Editing a nanobody against a MoaF-related protein

The target is a MoaF-related domain-containing protein from Nocardia, possibly a single domain of it: MKRISTLVTATAVVALNLAGCSSATAGPETTPYGGHFIAKIDNGVVFDLRFTPDGKQLTYRYLAGGHGEETVDPVIAKVGGQTYLITWFEPKTGFTVSHVENYTDHKVDLTWSYTRPDGTHALDLHTATIETAE

The starting nanobody, numbered sequentially like the target, is: QVQLVESGGGLVQAGASLRLSCAASGSDMLIIFSTMGWYRQAPGKQRELVAAIDGGLGDTNYADSVKGRFTISRDRAKNMVYLQMNSLKPEDTAVYYCNFKSELPEDNENSWGQGTQVTVSS

Folding the sequences together gives this model.
């Protein structure tokens, strides 16, 4: 009986390898809920971002490009993987800010929407890096 | 670039009040990432900070010599910054300059007005 071996069964081994591979990649998912992040905007502004565990509040604090902090009420939507759309209004600045925060690629795509002193509206598109602050 | 125009200076007696105004204009300045303020230069002295206000969140800073007497404020909609000067002393006699400074690391905008004279007689 040659090794018919069998062989066929050896190829079923592939399934075992796949199972092993999938289990090795599980780690804690990064989410905004209760998160603490540093975002470095492409214009040099740096923010410390702190979300409450329920995601109902975000405190942003200037680390560069400005001073002080403000607590706002974001809306948060998971848009895939570890990527979230996060939008809030800033009463103190009059900005509406939208972030697409990709924690896997450490990237934010974002807009600032505001009214200029002459009453015209502005929309600014920016990018940022984002890292967990510990 | 930002243009700054001061007004409201004059000659007053000690103990009086004045309000300085600074109108800022410029087609492309993002005021939220800036600091505006008032500096003064008395005869024979170097220019010194009097008061500053952050363009974003409105945090203020004052020289010790004016705390409790002077108040900086702004009208974001009109792009105006004000200095309310109360209980004026002869030591407050100086040319007062409005300043606009970008806080953005890659923007070196740092603009000054022409100044307005404040004279406080005893």

All structures and outcomes here are computed predictions, not laboratory measurements.

Round 1 tries E103H and E106S on the target: a large impairment is predicted. In the binder's CDR3, E103 rests against target G65, while E106 has no steady contact. The variant cannot be placed with confidence, so its contacts are unknown. Both edits remove negative charge, but only E103H alters an existing contact, making it the likelier cause.

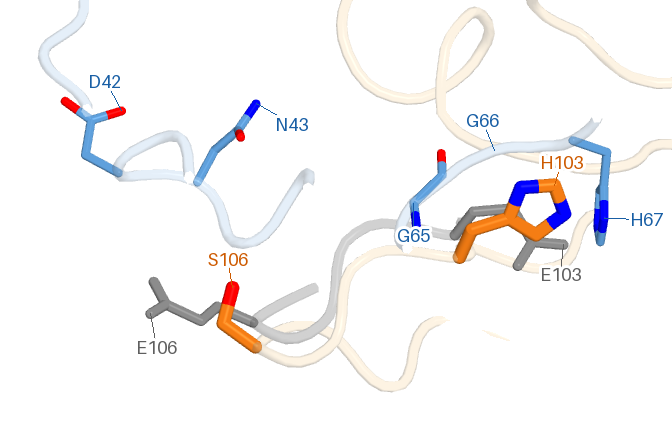
E103H and E106S near target G65 and H67, with old side chains gray, new ones orange and target residues blue. The close-ups each come from a single predicted structure, whose polar contacts are dashed; only those that persist from model to model count as bonds in the text.

In round 2, L104S and P105Q are predicted to lower affinity sharply relative to the starting design. Binder L104 grazes target N43 and V45, and P105 sits against target G44. No reliable pose emerges for the variant. Trading two nonpolar residues for flexible polar ones may unsettle this stretch of CDR3.

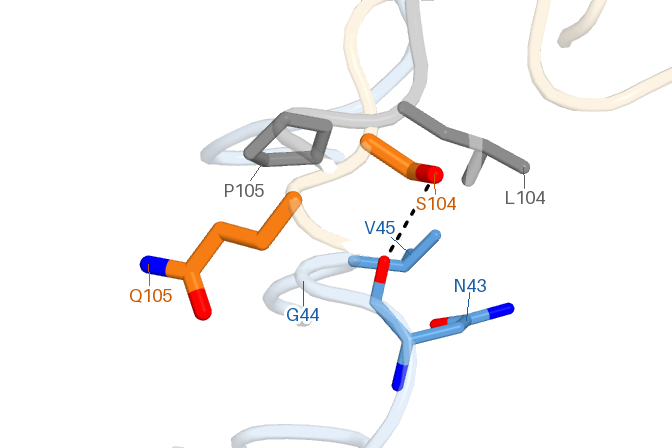
L104S and P105Q near target N43, G44 and V45.

If the binder acquires L30A and T35V in round 3, the complex is expected to be more stable. Shortening CDR1 residue 30 removes its contact with target Y114. Binder D28 now hydrogen-bonds to that tyrosine and lies against both it and target R116, suggesting that the loop has resettled. Residue 35 only brushes target H67 before and after, and binder R76 loses a hydrogen bond to the target K92 backbone. Both edits carry forward, with the credit undivided.

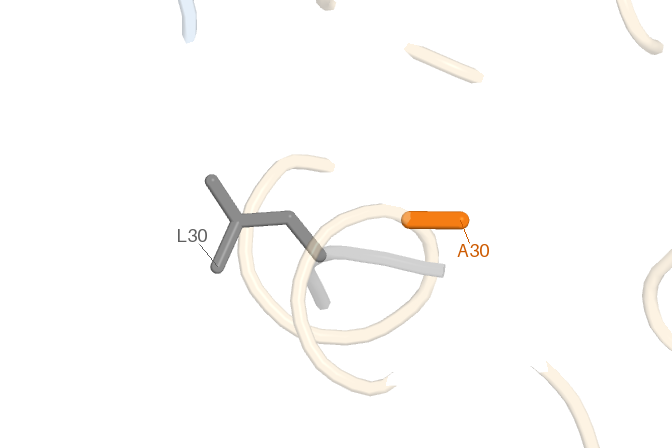
L30A, with the old binder laid onto the new pose and no target residue close enough to draw.

Round 4 makes E103D and L104V, and the predicted outcome is a large loss of affinity against the best design so far. Binder E103 lies on target G65 and now hydrogen-bonds to target H67, while L104 remains peripheral. The variant's placement is uncertain. Aspartate keeps the charge but is one carbon shorter, so reach may matter, although the valine could also contribute.

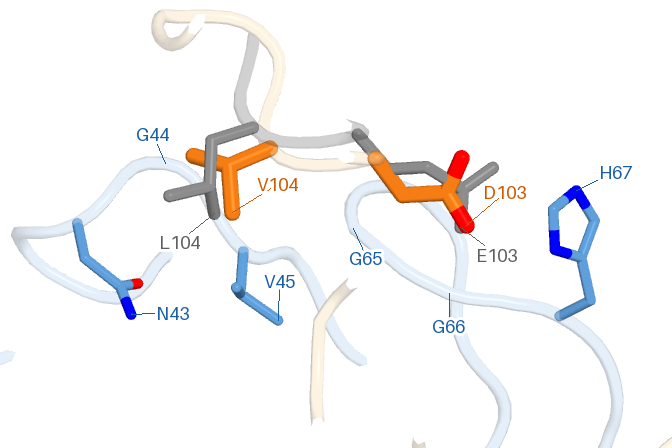
E103D and L104V near target N43, V45, G65 and H67.

In round 5, I32R and G55M would make predicted binding stronger. In CDR1, I32 touches target F95. Arginine keeps that contact, adds target T93, and uses its charged tip for a hydrogen bond to target Y62 and a salt bridge with target E90. CDR2 residue 55 has no steady partner in either form. Elsewhere, binder R74 gains a hydrogen bond to the target K92 backbone, and D28 loses its bond to target Y114. Arginine offers the visible explanation but is not tested alone. Both edits are kept.

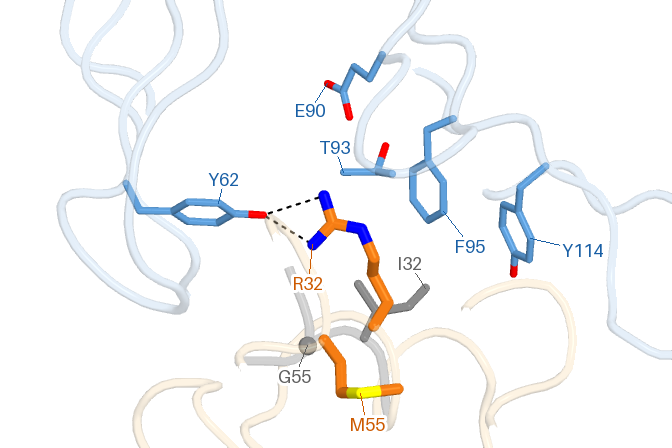
I32R and G55M with target Y62, E90, T93 and F95.

Round 6 changes CDR2 with D54P and D59E, and the modelled hold on the target is much looser. Residue 54 still skims target H67, while residue 59 loses its faint contact with target H67 and G68. Binder R32 shifts its hydrogen bonding from target Y62 to the backbone of target T93 and T115, and R74 lets go of target K92. Proline restricts the backbone and may distort the loop, with effects beyond its own position.

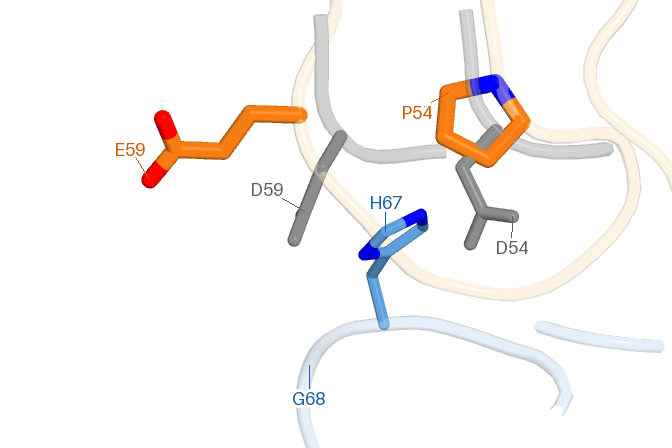
D54P and D59E near target H67 and G68.

Round 7 tries L57I and P105S on the target: a predicted wash. In CDR2, isoleucine keeps leucine's contacts with target Y60, Y62, G68 and E69, losing only K92. Serine touches target G44 more lightly than proline does. Both sites seem to tolerate these modest changes, but neither is kept.

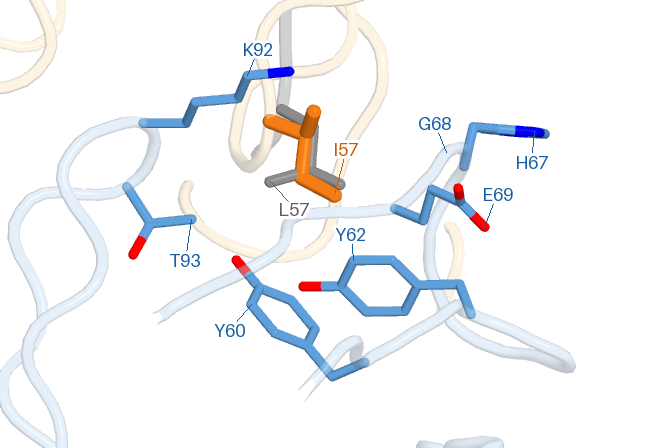
L57I with target Y60, Y62, G68, E69 and K92.

In round 8, D28Y and R32G greatly reduce the computed affinity. Binder D28 forms a salt bridge with target R116, and R32 forms one with target E90. Neither replacement is charged, and glycine also has no side chain to cover target F95. The model finds no convincing arrangement, so the damage cannot be apportioned.

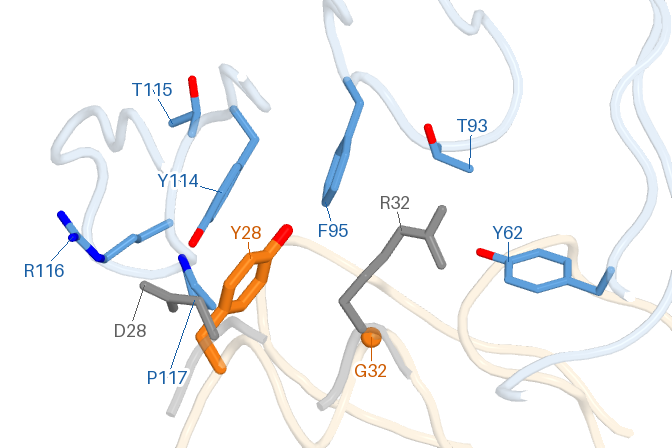
D28Y and R32G near target Y62, F95, Y114 and R116.

If the binder acquires D28G and R32L in round 9, the complex is expected to be far less stable. Glycine gives up the aspartate's contacts with target Y114 and R116. Leucine still reaches target F95 but loses target Y62, E90 and T93. Both salt bridges are again removed together, so we cannot tell which loss matters more.

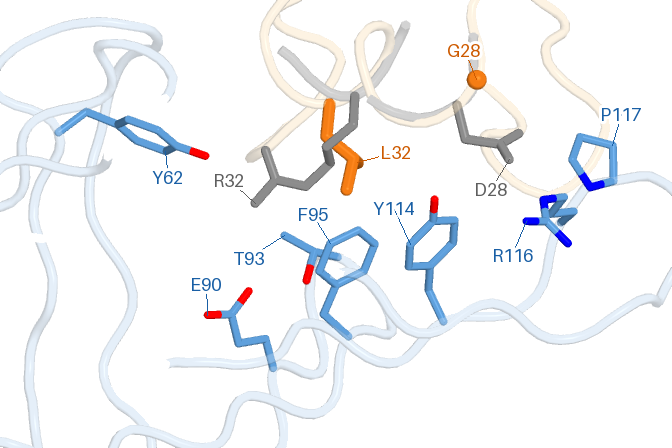
D28G and R32L near target E90, F95, Y114 and R116.

Round 10 makes F33S and D59Q, and the predicted outcome is a steep drop in affinity. The ring of CDR1 residue F33 nestles against target V45, Y62 and W112, whereas serine offers only a hydrogen bond to the target G65 backbone. Binder D28 also comes away from target Y114 and R116, and M29 from target F95. Glutamine 59 gains firmer contact with target H67 and a hydrogen bond to the target G68 backbone. These polar additions apparently cannot replace an aromatic ring in a hydrophobic patch.

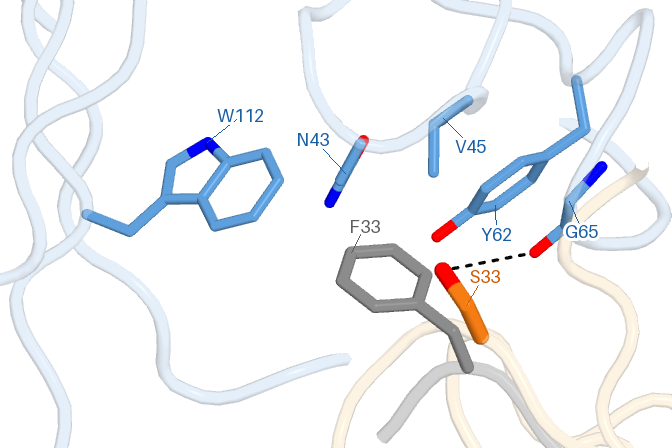
F33S with target V45, Y62, G65 and W112.

In round 11, R32I and D54S would make predicted binding stronger. The restored isoleucine gives up the bonds to target Y62 and E90 and lies against target F95 and Y114. The small, neutral serine settles onto target H67, which aspartate only grazes. Binder D59 and R76 gain hydrogen bonds to the backbone of target G68 and T115 respectively, while M29 leaves target F95. The salt bridge to target E90 thus appears dispensable, and a closer CDR2 fit may explain the gain. Both edits carry forward.

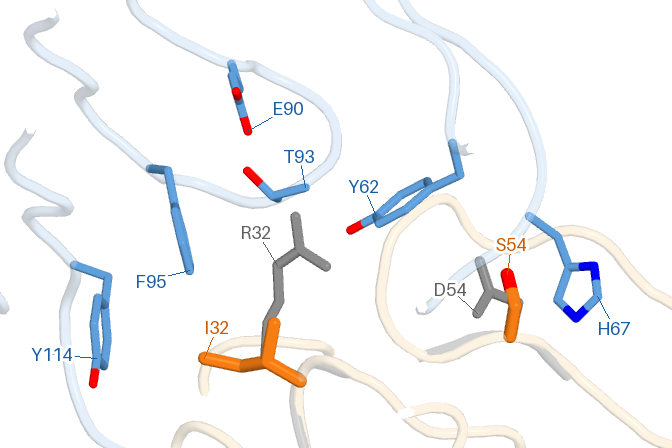
R32I and D54S with target H67, E90, F95 and Y114.

Round 12 introduces D28L and L104I, and the modelled hold is much looser. Leucine 28 still touches target Y114 but cannot make the aspartate's hydrogen bond to it or the salt bridge with target R116. Binder R76 also loses its bond to target T115, and added contacts from M29 and I32 do not compensate. Residue 104 stays marginal, which points to the lost carboxylate as the main cause.

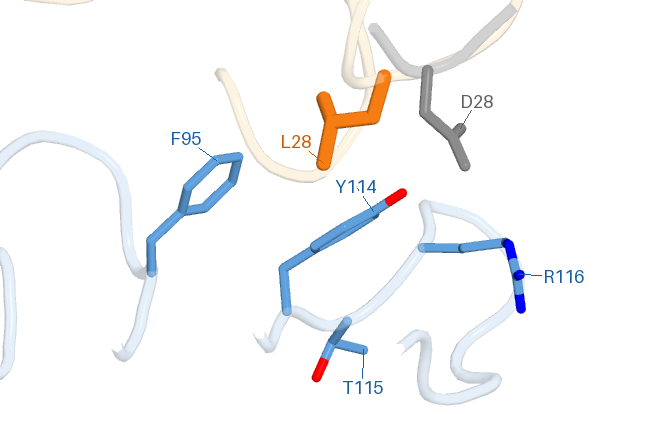
D28L with target Y114 and R116.

Round 13 tries S54R and P105Y on the target: a severe impairment is predicted. Binder S54 fits against target H67, and P105 against target G44. Both replacements are much bulkier, and crowding at either site could explain why no dependable pose is found.

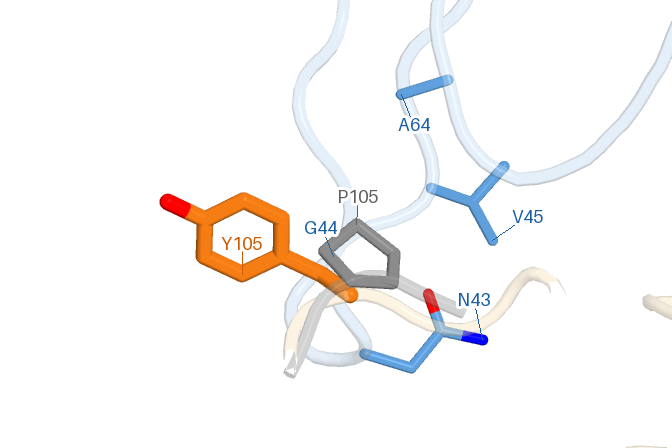
P105Y near target N43, G44 and V45, with the variant laid onto the earlier design's pose.

In round 14, M29R and L57F are predicted to lower affinity considerably. CDR1 residue M29 lies on target W112 and Y114, and L57 on the surface around target Y60 and Y62. The variant has no trustworthy pose. Arginine may bring charge into a largely nonpolar site, and phenylalanine may fit poorly in leucine's place.

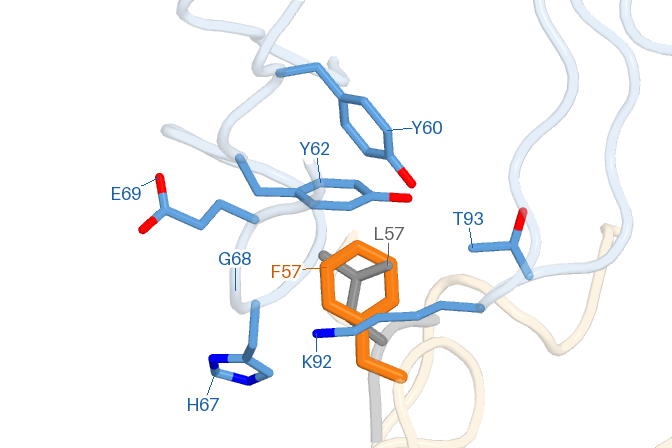
L57F near target Y60, Y62, G68 and E69.

If the binder acquires M29T and P105A in round 15, the complex is expected to be less stable. The shorter threonine only skims target W112, Y114 and D124, and alanine loses steady contact with target G44. Binder R76 also loses its bond to target T115. Since serine at 105 is tolerated in round 7, the thinner packing at 29 is the likelier cause.

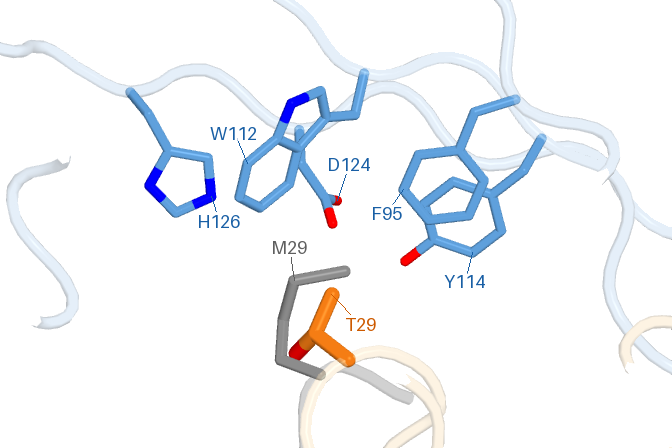
M29T with target W112, Y114 and D124.

Round 16 makes V35I and L57F, and the predicted outcome is a large loss of affinity. Residue 35 still only brushes target H67. Phenylalanine keeps leucine's partners and adds target E70 and T93, but binder S54 comes away from target H67, and D59 and R74 lose their hydrogen bonds to target G68 and K92 respectively. The ring may push its neighbors off the surface, so more contacts at one residue need not mean a better interface.

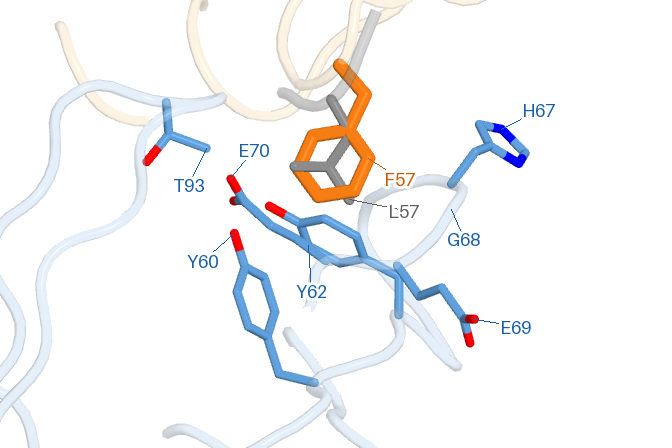
L57F with target Y60, Y62, E70 and T93.

The best design overall comes from round 11. It differs from the start by L30A, T35V, D54S and G55M, has a confidently modelled interface, and is predicted to bind far better: QVQLVESGGGLVQAGASLRLSCAASGSDMAIIFSVMGWYRQAPGKQRELVAAISMGLGDTNYADSVKGRFTISRDRAKNMVYLQMNSLKPEDTAVYYCNFKSELPEDNENSWGQGTQVTVSS

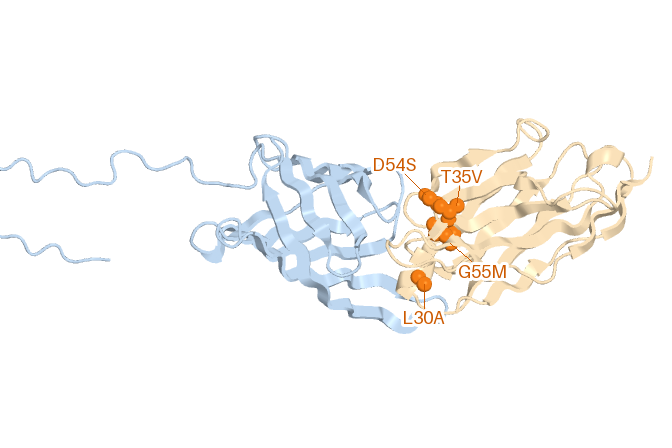
The final complex, with the target pale blue, the binder pale orange and side chains that differ from the start as orange spheres.

The predictions favor a CDR1 that pairs an acid with hydrophobic packing. Binder D28 engages target Y114 and R116, M29 supplies a long nonpolar chain for target W112 and Y114, and F33 sets a ring against target V45, Y62 and W112. Position 32 covers target F95, with either isoleucine or arginine appearing in improved designs.

In CDR2 they favor a small serine at 54 against target H67 and a branched aliphatic residue at 57 beside target Y60 and Y62, with D59 bonding to the target backbone. Framework R74 and R76 add further backbone bonds, though neither is edited. In CDR3 they favor glutamate at 103 to reach target H67 and a compact residue at 105 beside target G44.

The changes to avoid are removing the acid at 28 or the ring at 33, shortening or charging 29, replacing E103, putting proline at 54, and adding bulk at 54, 57 or 105. Because every edit is tested in a pair, each of these preferences remains an inference.